The target is the archaeal large ribosomal subunit protein uL23: MKDIYKILKYPLTTEKAVRSVEAENTLIFAVSKSSNKKEIKWAIEKEYKVKVKGVRTNIDMKGIKKAYIKLDQSTPAVDITSKLGLI

The starting binder is an antibody Fv: VH: EVQLVESGGGLIQPGGSLRLSCAASGLTVSNVAMSWVRQAPGKGLEWVSVISPSGSTHYADSVKGRFTISRDNSKNTLYLQMNSLRAEDTAVYYCARDIGYFDSWGQGTLVTVSS VL: DIQMTQSPSSLSASVGDRVTITCQASQDIDYMRNWYQQKPGKAPKLLIYDASTLKTGVPSRFSGSGSGTDFTFTISSLQPEDIATYYCQQGSLSTATFGQGTRLEIK

Backbone model:
């Protein structure tokens, strides 16, 4: 059994991340540097029971790999962050 | 308002078993990762275990194979089954909401393991 | 094995003093870095998450900073109600490690 939390480290709660939820229907997570877009999509869909439209990743100046996870319109990202208590 | 209320602590002999409960309100235990954190009397905090929304579980090395985290979604309640208890398991046990940090805590329940 | 070493283990300061507590991880890993306050007989209370972000409702005299293995927690002007034990913590959704704590007292 794959371990979702070897892929997903934690959600970002910065002001930029909050605006991304609201403006772009997009969640931002810190993820394992070894993870790829398919694994990240699988982990988010399995963990939160949502449909992912796309995943972008980058590694920031501090070496943190971030995933920008755009959700299908059927699952508003704000509903997920509200249930998790992030806003 | 999130409220977490632990129960089930008490005095137990070494080798015994005990189940702790954490009743939640203001959150749904199946929607967020939930952790147990313990604190021995006069000592610091020690993370014990986490259960994720999907049901994935993780344990500190000190409790692996002896403790089992679980939940009952119909009762909105988190559990910690503690088996093969040792004197070093004596602590106040807290449940907490876990999003990479612990932003909501219960009041704790005391477990004393002593002859 | 990742260990968190918190310094000092105890500290006595006067009202109005600047207080600094440091925390050092044994490895530089990309885990979240958090600070908690615990008063006697009470559950811990989150003050700072992600190194420097104050939780809503936390007074602005509290601050945090740092990256890599070293993080600091500062009270800019100590108040009587700040008597507590303070813990650093490093974690992710699958694990957590706490420092051993710093007891803060008023002279």
């Amino acid at each position: 059994m794959k371990d979702i939390y070897k892929i997903l480290k934690y959600p970002l709660t910065t002001e930029k991340a909050v605006r991304s939820v609201e403006a772009e229907n997009t969640l931002i997570f810190a993820v394992s540097k070894s993870s790829n877009k398919k694994e990240i999509k699988w982990a988010i869909e399995k963990e939160y029971k949502v449909k992912v439209k796309g995943v972008r990743t980058n590694i920031d100046m501090k070496g943190i790999k971030k995933a920008y996870i755009k959700l299908d319109q059927s699952t508003p990202a704000v509903d997920i962050t509200s249930k998790l208590g992030l806003i | 308002e999130v409220q977490l209320v632990e129960s089930g602590g008490g005095l137990i002999q070494p080798g015994g078993s005990l189940r702790l409960s954490c009743a939640a309100s203001g959150l749904t235990v199946s929607n967020v990762a939930m952790s147990w954190v313990r604190q021995a009397p006069g000592k610091g905090l020690e993370w014990v275990s986490v259960i994720s929304p999907s049901g994935s579980t993780h344990y500190a090395d000190s409790v692996k194979g002896r403790f089992t985290i679980s939940r009952d979604n119909s009762k909105n309640t988190l559990y910690l089954q503690m088996n093969s208890l040792r004197a070093e398991d004596t602590a106040v046990y807290y449940c907490a909401r876990d999003i990479g940090y612990f932003d909501s805590w219960g009041q704790g329940t005391l477990v004393t393991v002593s002859s | 094995d990742i260990q968190m070493t918190q310094s000092p283990s105890s500290l006595s300061a006067s009202v109005g003093d600047r207080v600094t507590i440091t925390c050092q991880a044994s490895q530089d890993i990309d885990y979240m870095r958090n600070w908690y306050q615990q008063k006697p007989g009470k559950a811990p209370k989150l003050l700072i998450y992600d190194a420097s972000t104050l939780k809503t409702g936390v007074p602005s005299r509290f601050s945090g900073s740092g990256s890599g293995t070293d993080f600091t927690f500062t009270i800019s002007s100590l108040q009587p109600e700040d008597i507590a034990t303070y813990y650093c913590q490093q974690g992710s959704l699958s694990t957590a490690t706490f420092g051993q704590g710093t007891r803060l007292e008023i002279k």

The site includes helical residues such as Tyr5, Glu47, Lys83 and Leu84, strand residues Lys9 to Pro11, and loop residues such as Asp3 and Leu86. Unprefixed residues belong to the target, while H: and L: mark the antibody's heavy and light chains, each numbered sequentially. Every structure and outcome here comes from computation, not from measurement at the bench.

Initially, H:Ser52 and H:Ser54 hydrogen-bond to Glu47, and H:His58 to Asp3. H:Val32 rests on Leu84 and H:Ile99 on Leu86, while L:Leu93 lies against Tyr5, Lys9 and Tyr10, its backbone bonded to that of Lys9.

Against the target, swapping H:asparagine 31 to aspartate, L:isoleucine 29 to aspartate and L:serine 92 to asparagine makes for a better predicted binder. H:Asp31 settles against Lys83, which the asparagine only grazed, plausibly helped by their opposite charges. Position L:29 still has no steady contact, and L:92 stays on Lys9. Elsewhere, H:Ile99 reaches Leu84 and L:Asp30 forms a salt bridge with Lys9. The swaps share the credit and all carry forward.

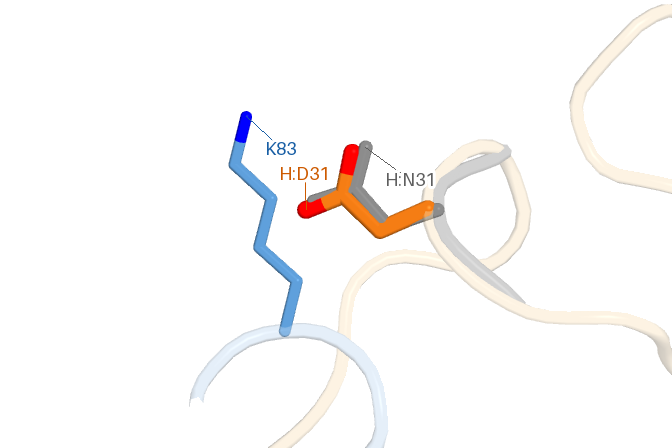
H:asparagine 31 to aspartate beside Lys83, with the old side chain gray, the new one orange and target residues blue. In every panel, a dashed line is a polar contact in that particular model; the text goes by what most predictions agree on, which may be fewer bonds.

Modeling suggests that, upon swapping H:serine 52 to lysine and H:serine 54 to histidine, the binder loses much of its affinity. Both serines donated hydrogen bonds to Glu47, and the variant has no reliable docked position. Larger side chains probably cannot fit where the short hydroxyl groups did, even when one offers a complementary charge.

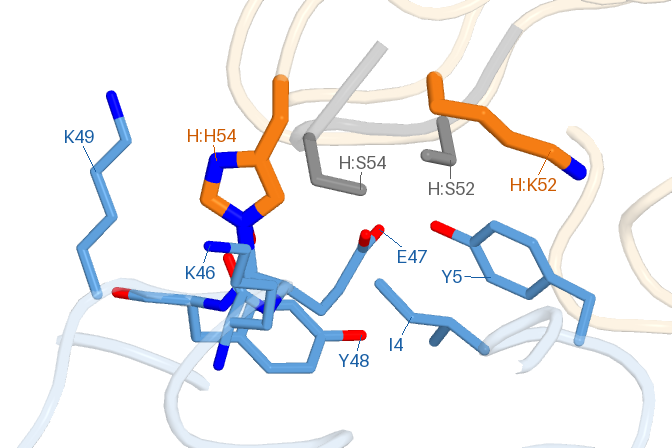
H:serine 52 to lysine and H:serine 54 to histidine, near Tyr5, Lys46 and Glu47.

The likely effect of swapping H:serine 52 to asparagine and L:tyrosine 49 to histidine is that predicted binding gets much weaker. The serine touched Tyr5 and Glu47, and the framework tyrosine lay against Thr13. The variant cannot be placed with confidence, and either swap could be responsible.

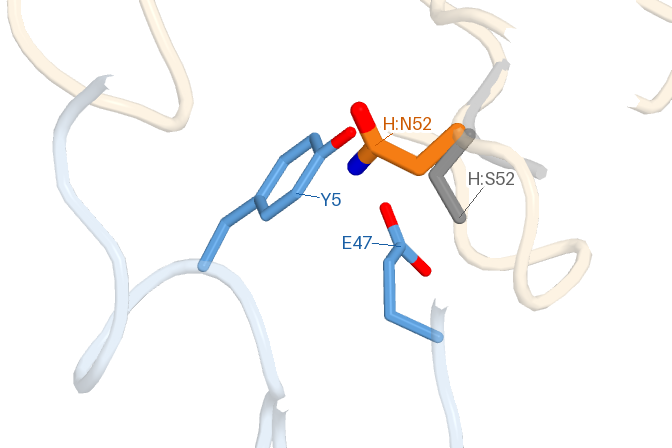
H:serine 52 to asparagine, laid onto the earlier pose, with Tyr5 and Glu47.

The variant combining H:tyrosine 101 to leucine with L:serine 94 to leucine is predicted to outperform the best design so far, and both swaps are kept. The tyrosine only brushed Thr13 and Leu86, and its replacement makes no steady contact. L:Leu94 meets Tyr5, as the serine did. H:Ile99 gains Pro11, while L:Asp30 loses its salt bridge to Lys9. Removing the ring may let the heavy-chain loop sit more closely.

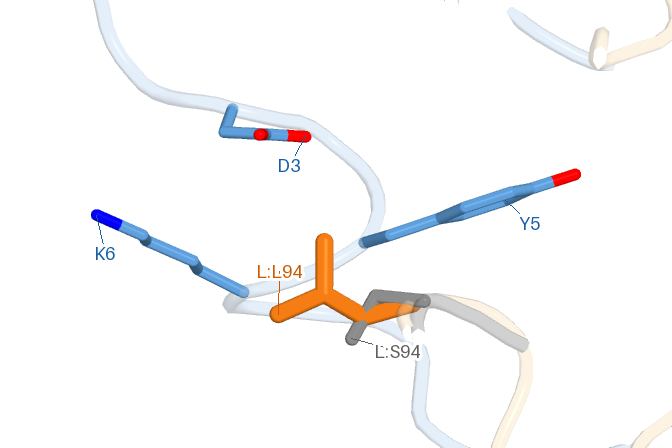
L:serine 94 to leucine, with Asp3, Tyr5 and Lys6.

When L:leucine 94 is swapped back to serine, predicted binding is essentially unaffected. Either side chain touches Tyr5, and L:Asp30 picks up a salt bridge to Lys33 without evident benefit. This reversal points to H:Leu101 as the source of the preceding gain. The best design so far retains L:Leu94.

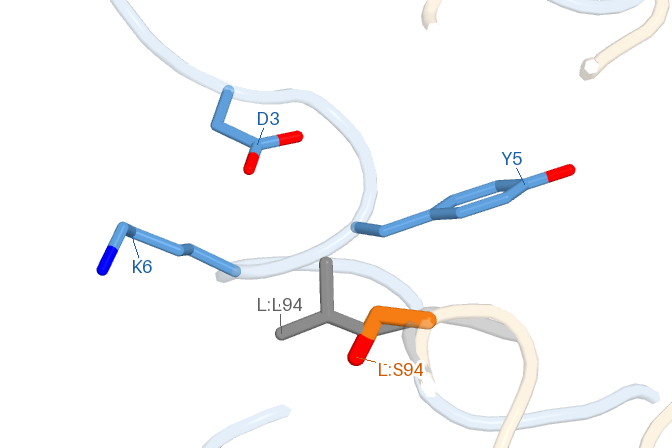
L:leucine 94 to serine, with Asp3, Tyr5 and Lys6.

For the variant with H:serine 54 to threonine and L:leucine 94 to methionine, the computed verdict is an impaired binder. Threonine keeps one hydrogen bond to Glu47 and leans on Lys46, but gives up the backbone bond and the packing with Glu47. Methionine adds Lys6 to the Tyr5 contact. Threonine's extra methyl group is the likelier culprit, though the pairing leaves this unproven.

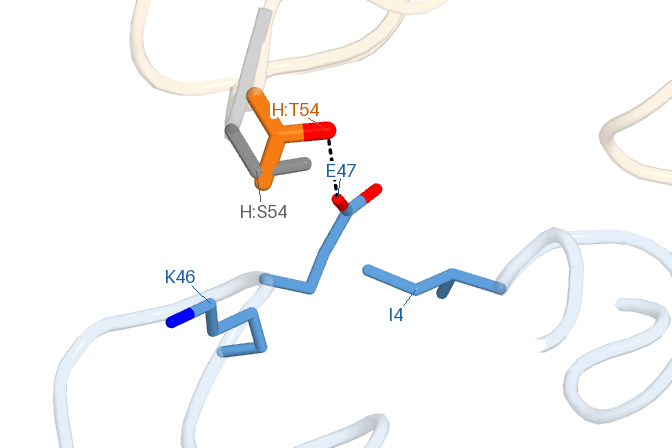
H:serine 54 to threonine, with Ile4, Lys46 and Glu47.

Swapping H:valine 32 to proline, H:aspartate 103 to asparagine and L:leucine 93 to tyrosine makes for a worse predicted binder. Proline stays on Leu84, and the asparagine bonds to the backbone of Gly85. L:Tyr93, however, keeps only Tyr5, losing Tyr10 and both the packing and backbone bond with Lys9. H:Ser54 loses its backbone bond to Glu47 and H:His58 its bond to Asp3, despite new contacts from L:Asp29 and L:Asp30. The bulky ring may displace the binder, but no swap is isolated.

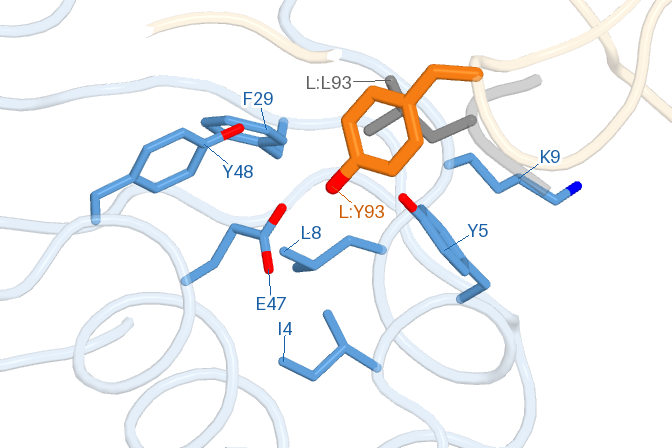
L:leucine 93 to tyrosine, with Tyr5, Leu8, Lys9 and neighboring target residues.

Upon swapping H:serine 54 to phenylalanine, the modeled binder loses a great deal of affinity. No credible pose remains. Phenylalanine has no hydroxyl to offer Glu47 and presumably crowds it, consistent with the histidine and threonine variants.

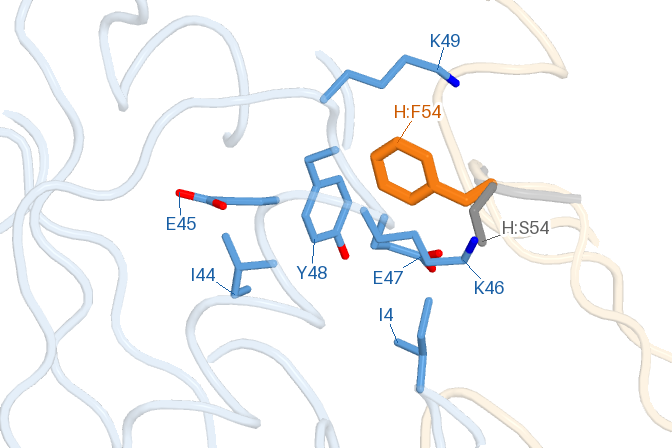
H:serine 54 to phenylalanine, laid onto the earlier pose, near Lys46, Glu47 and Tyr48.

The predicted effect of swapping H:arginine 97 to serine is that binding gets far weaker. The arginine only skimmed Leu84 and Gly85, so its contacts do not explain why the variant finds no dependable pose. Sitting at the base of the third heavy-chain loop, it may support that loop's shape.

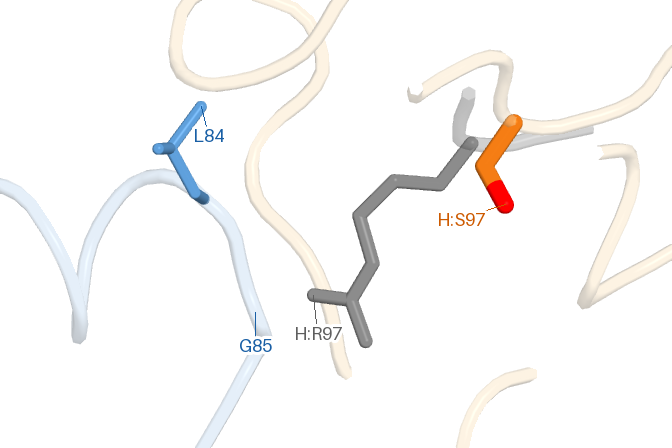
H:arginine 97 to serine, with Leu84 and Gly85.

With H:isoleucine 99 to leucine, L:aspartate 30 to arginine and L:leucine 93 to alanine, the variant is computed to fall far below the best design so far. The original residues touched Pro11, Lys9 and the Tyr5, Lys9 and Tyr10 patch, respectively, and the new complex is too uncertain to read. Arginine brings positive charge toward lysines and alanine removes hydrophobic surface, so several causes are plausible.

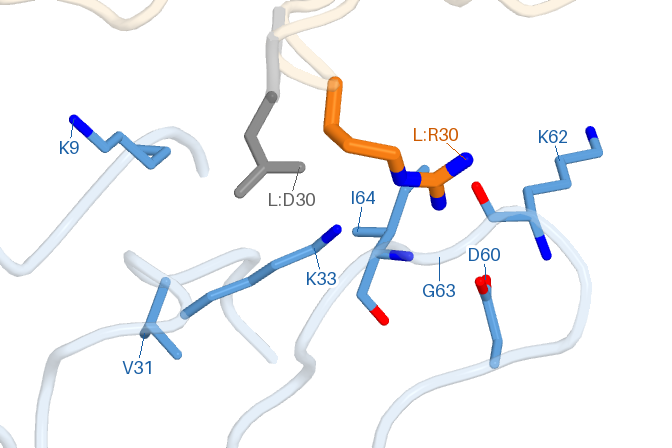
L:aspartate 30 to arginine, laid onto the earlier pose, near Lys9, Lys33 and Ile64.

On swapping H:aspartate 103 to asparagine alone, predicted binding improves, and the swap is kept. The aspartate scarcely met Gly85, whereas the asparagine hydrogen-bonds to the backbone of Leu84, and H:Arg97 now bonds to that of Lys83. An amide can donate to exposed carbonyls at a helix end, which a carboxylate cannot. The earlier loss in a variant containing this swap therefore probably came from its companions.

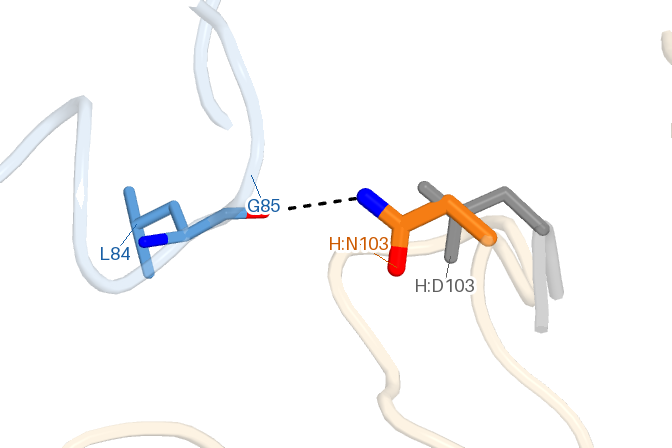
H:aspartate 103 to asparagine, with Leu84 and Gly85.

For H:alanine 33 to methionine, H:serine 52 to tyrosine and L:leucine 94 to isoleucine together, the predicted verdict is a severely impaired binder. All three original residues bordered Tyr5, the alanine only faintly, and the variant yields no trustworthy placement. Two much larger side chains probably overfill this space.

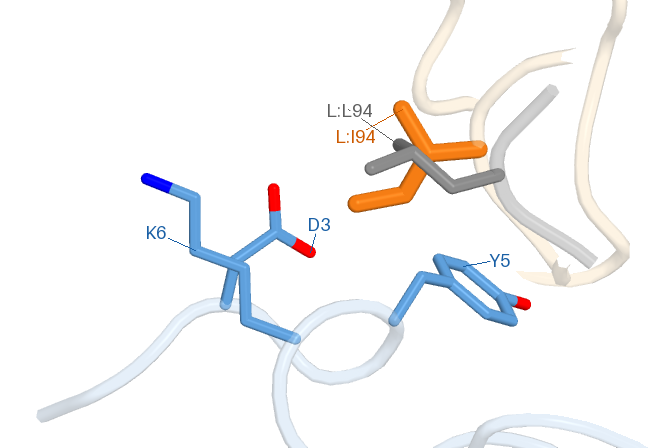
L:leucine 94 to isoleucine, with Asp3, Tyr5 and Lys6.

Swapping H:isoleucine 99 to threonine makes for a worse binder in the model. Both residues touch Pro11, Leu84 and Leu86, so the difference presumably lies in chemistry: threonine is smaller and puts a hydroxyl against a nonpolar patch.

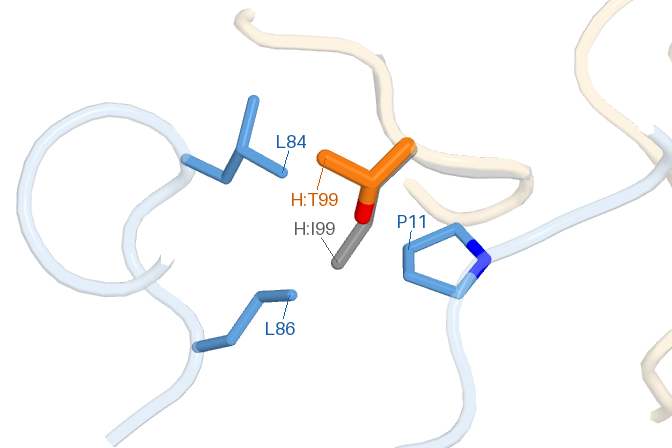
H:isoleucine 99 to threonine, with Pro11, Leu84 and Leu86.

Modeling suggests that, upon swapping L:asparagine 92 to glutamine, the binder's affinity drops sharply. Both amides lie against Lys9, and the contacts do not account for so large a loss from one added methylene.

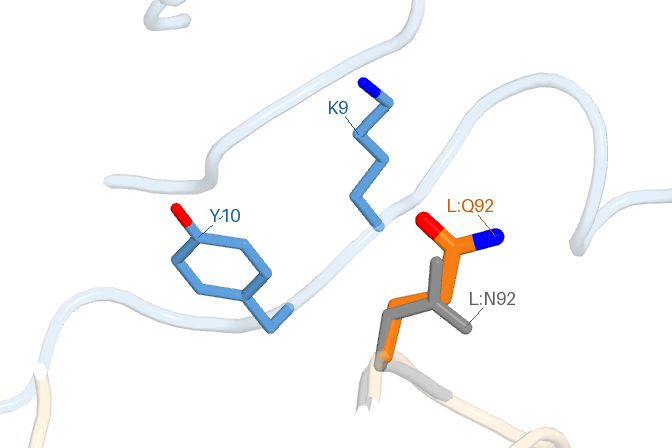
L:asparagine 92 to glutamine, with Lys9 and Tyr10.

The expected effect of swapping L:leucine 94 to alanine is that binding is about as strong as before, and the leucine stays. Alanine still touches Tyr5, suggesting, as serine did, that size here contributes little.

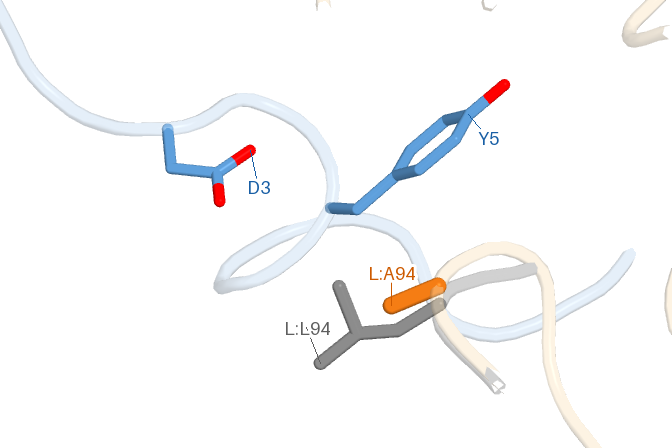
L:leucine 94 to alanine, with Asp3 and Tyr5.

The best design overall carries H:Asp31, H:Leu101, H:Asn103, L:Asp29, L:Asn92 and L:Leu94, and is predicted to bind far better than the start, with a confidently modeled interface: VH: EVQLVESGGGLIQPGGSLRLSCAASGLTVSDVAMSWVRQAPGKGLEWVSVISPSGSTHYADSVKGRFTISRDNSKNTLYLQMNSLRAEDTAVYYCARDIGLFNSWGQGTLVTVSS VL: DIQMTQSPSSLSASVGDRVTITCQASQDDDYMRNWYQQKPGKAPKLLIYDASTLKTGVPSRFSGSGSGTDFTFTISSLQPEDIATYYCQQGNLLTATFGQGTRLEIK

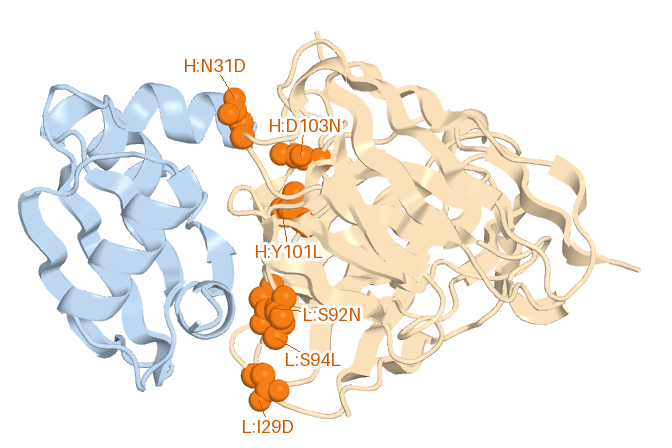
The final complex, with the target pale blue, the binder pale orange and side chains that differ from the start as orange spheres.

The predictions favor a binder that meets Glu47 with a small hydroxyl at H:54 and keeps serine at H:52 beside Tyr5. They favor hydrophobic isoleucine at H:99 against Pro11, Leu84 and Leu86, with H:Arg97 and a neutral amide at H:103 bonding to the backbone of Lys83 and Leu84. On the light chain, they favor asparagine over glutamine at L:92 and, less certainly, leucine at L:93 across Tyr5 and Leu8 to Tyr10. Aspartate at H:31 and leucine at H:101 also appear helpful, although neither was swapped alone, while L:94 accepts leucine, serine or alanine. The changes to avoid are added bulk around Glu47 or at H:52, a polar residue on the hydrophobic patch, and loss of H:Arg97.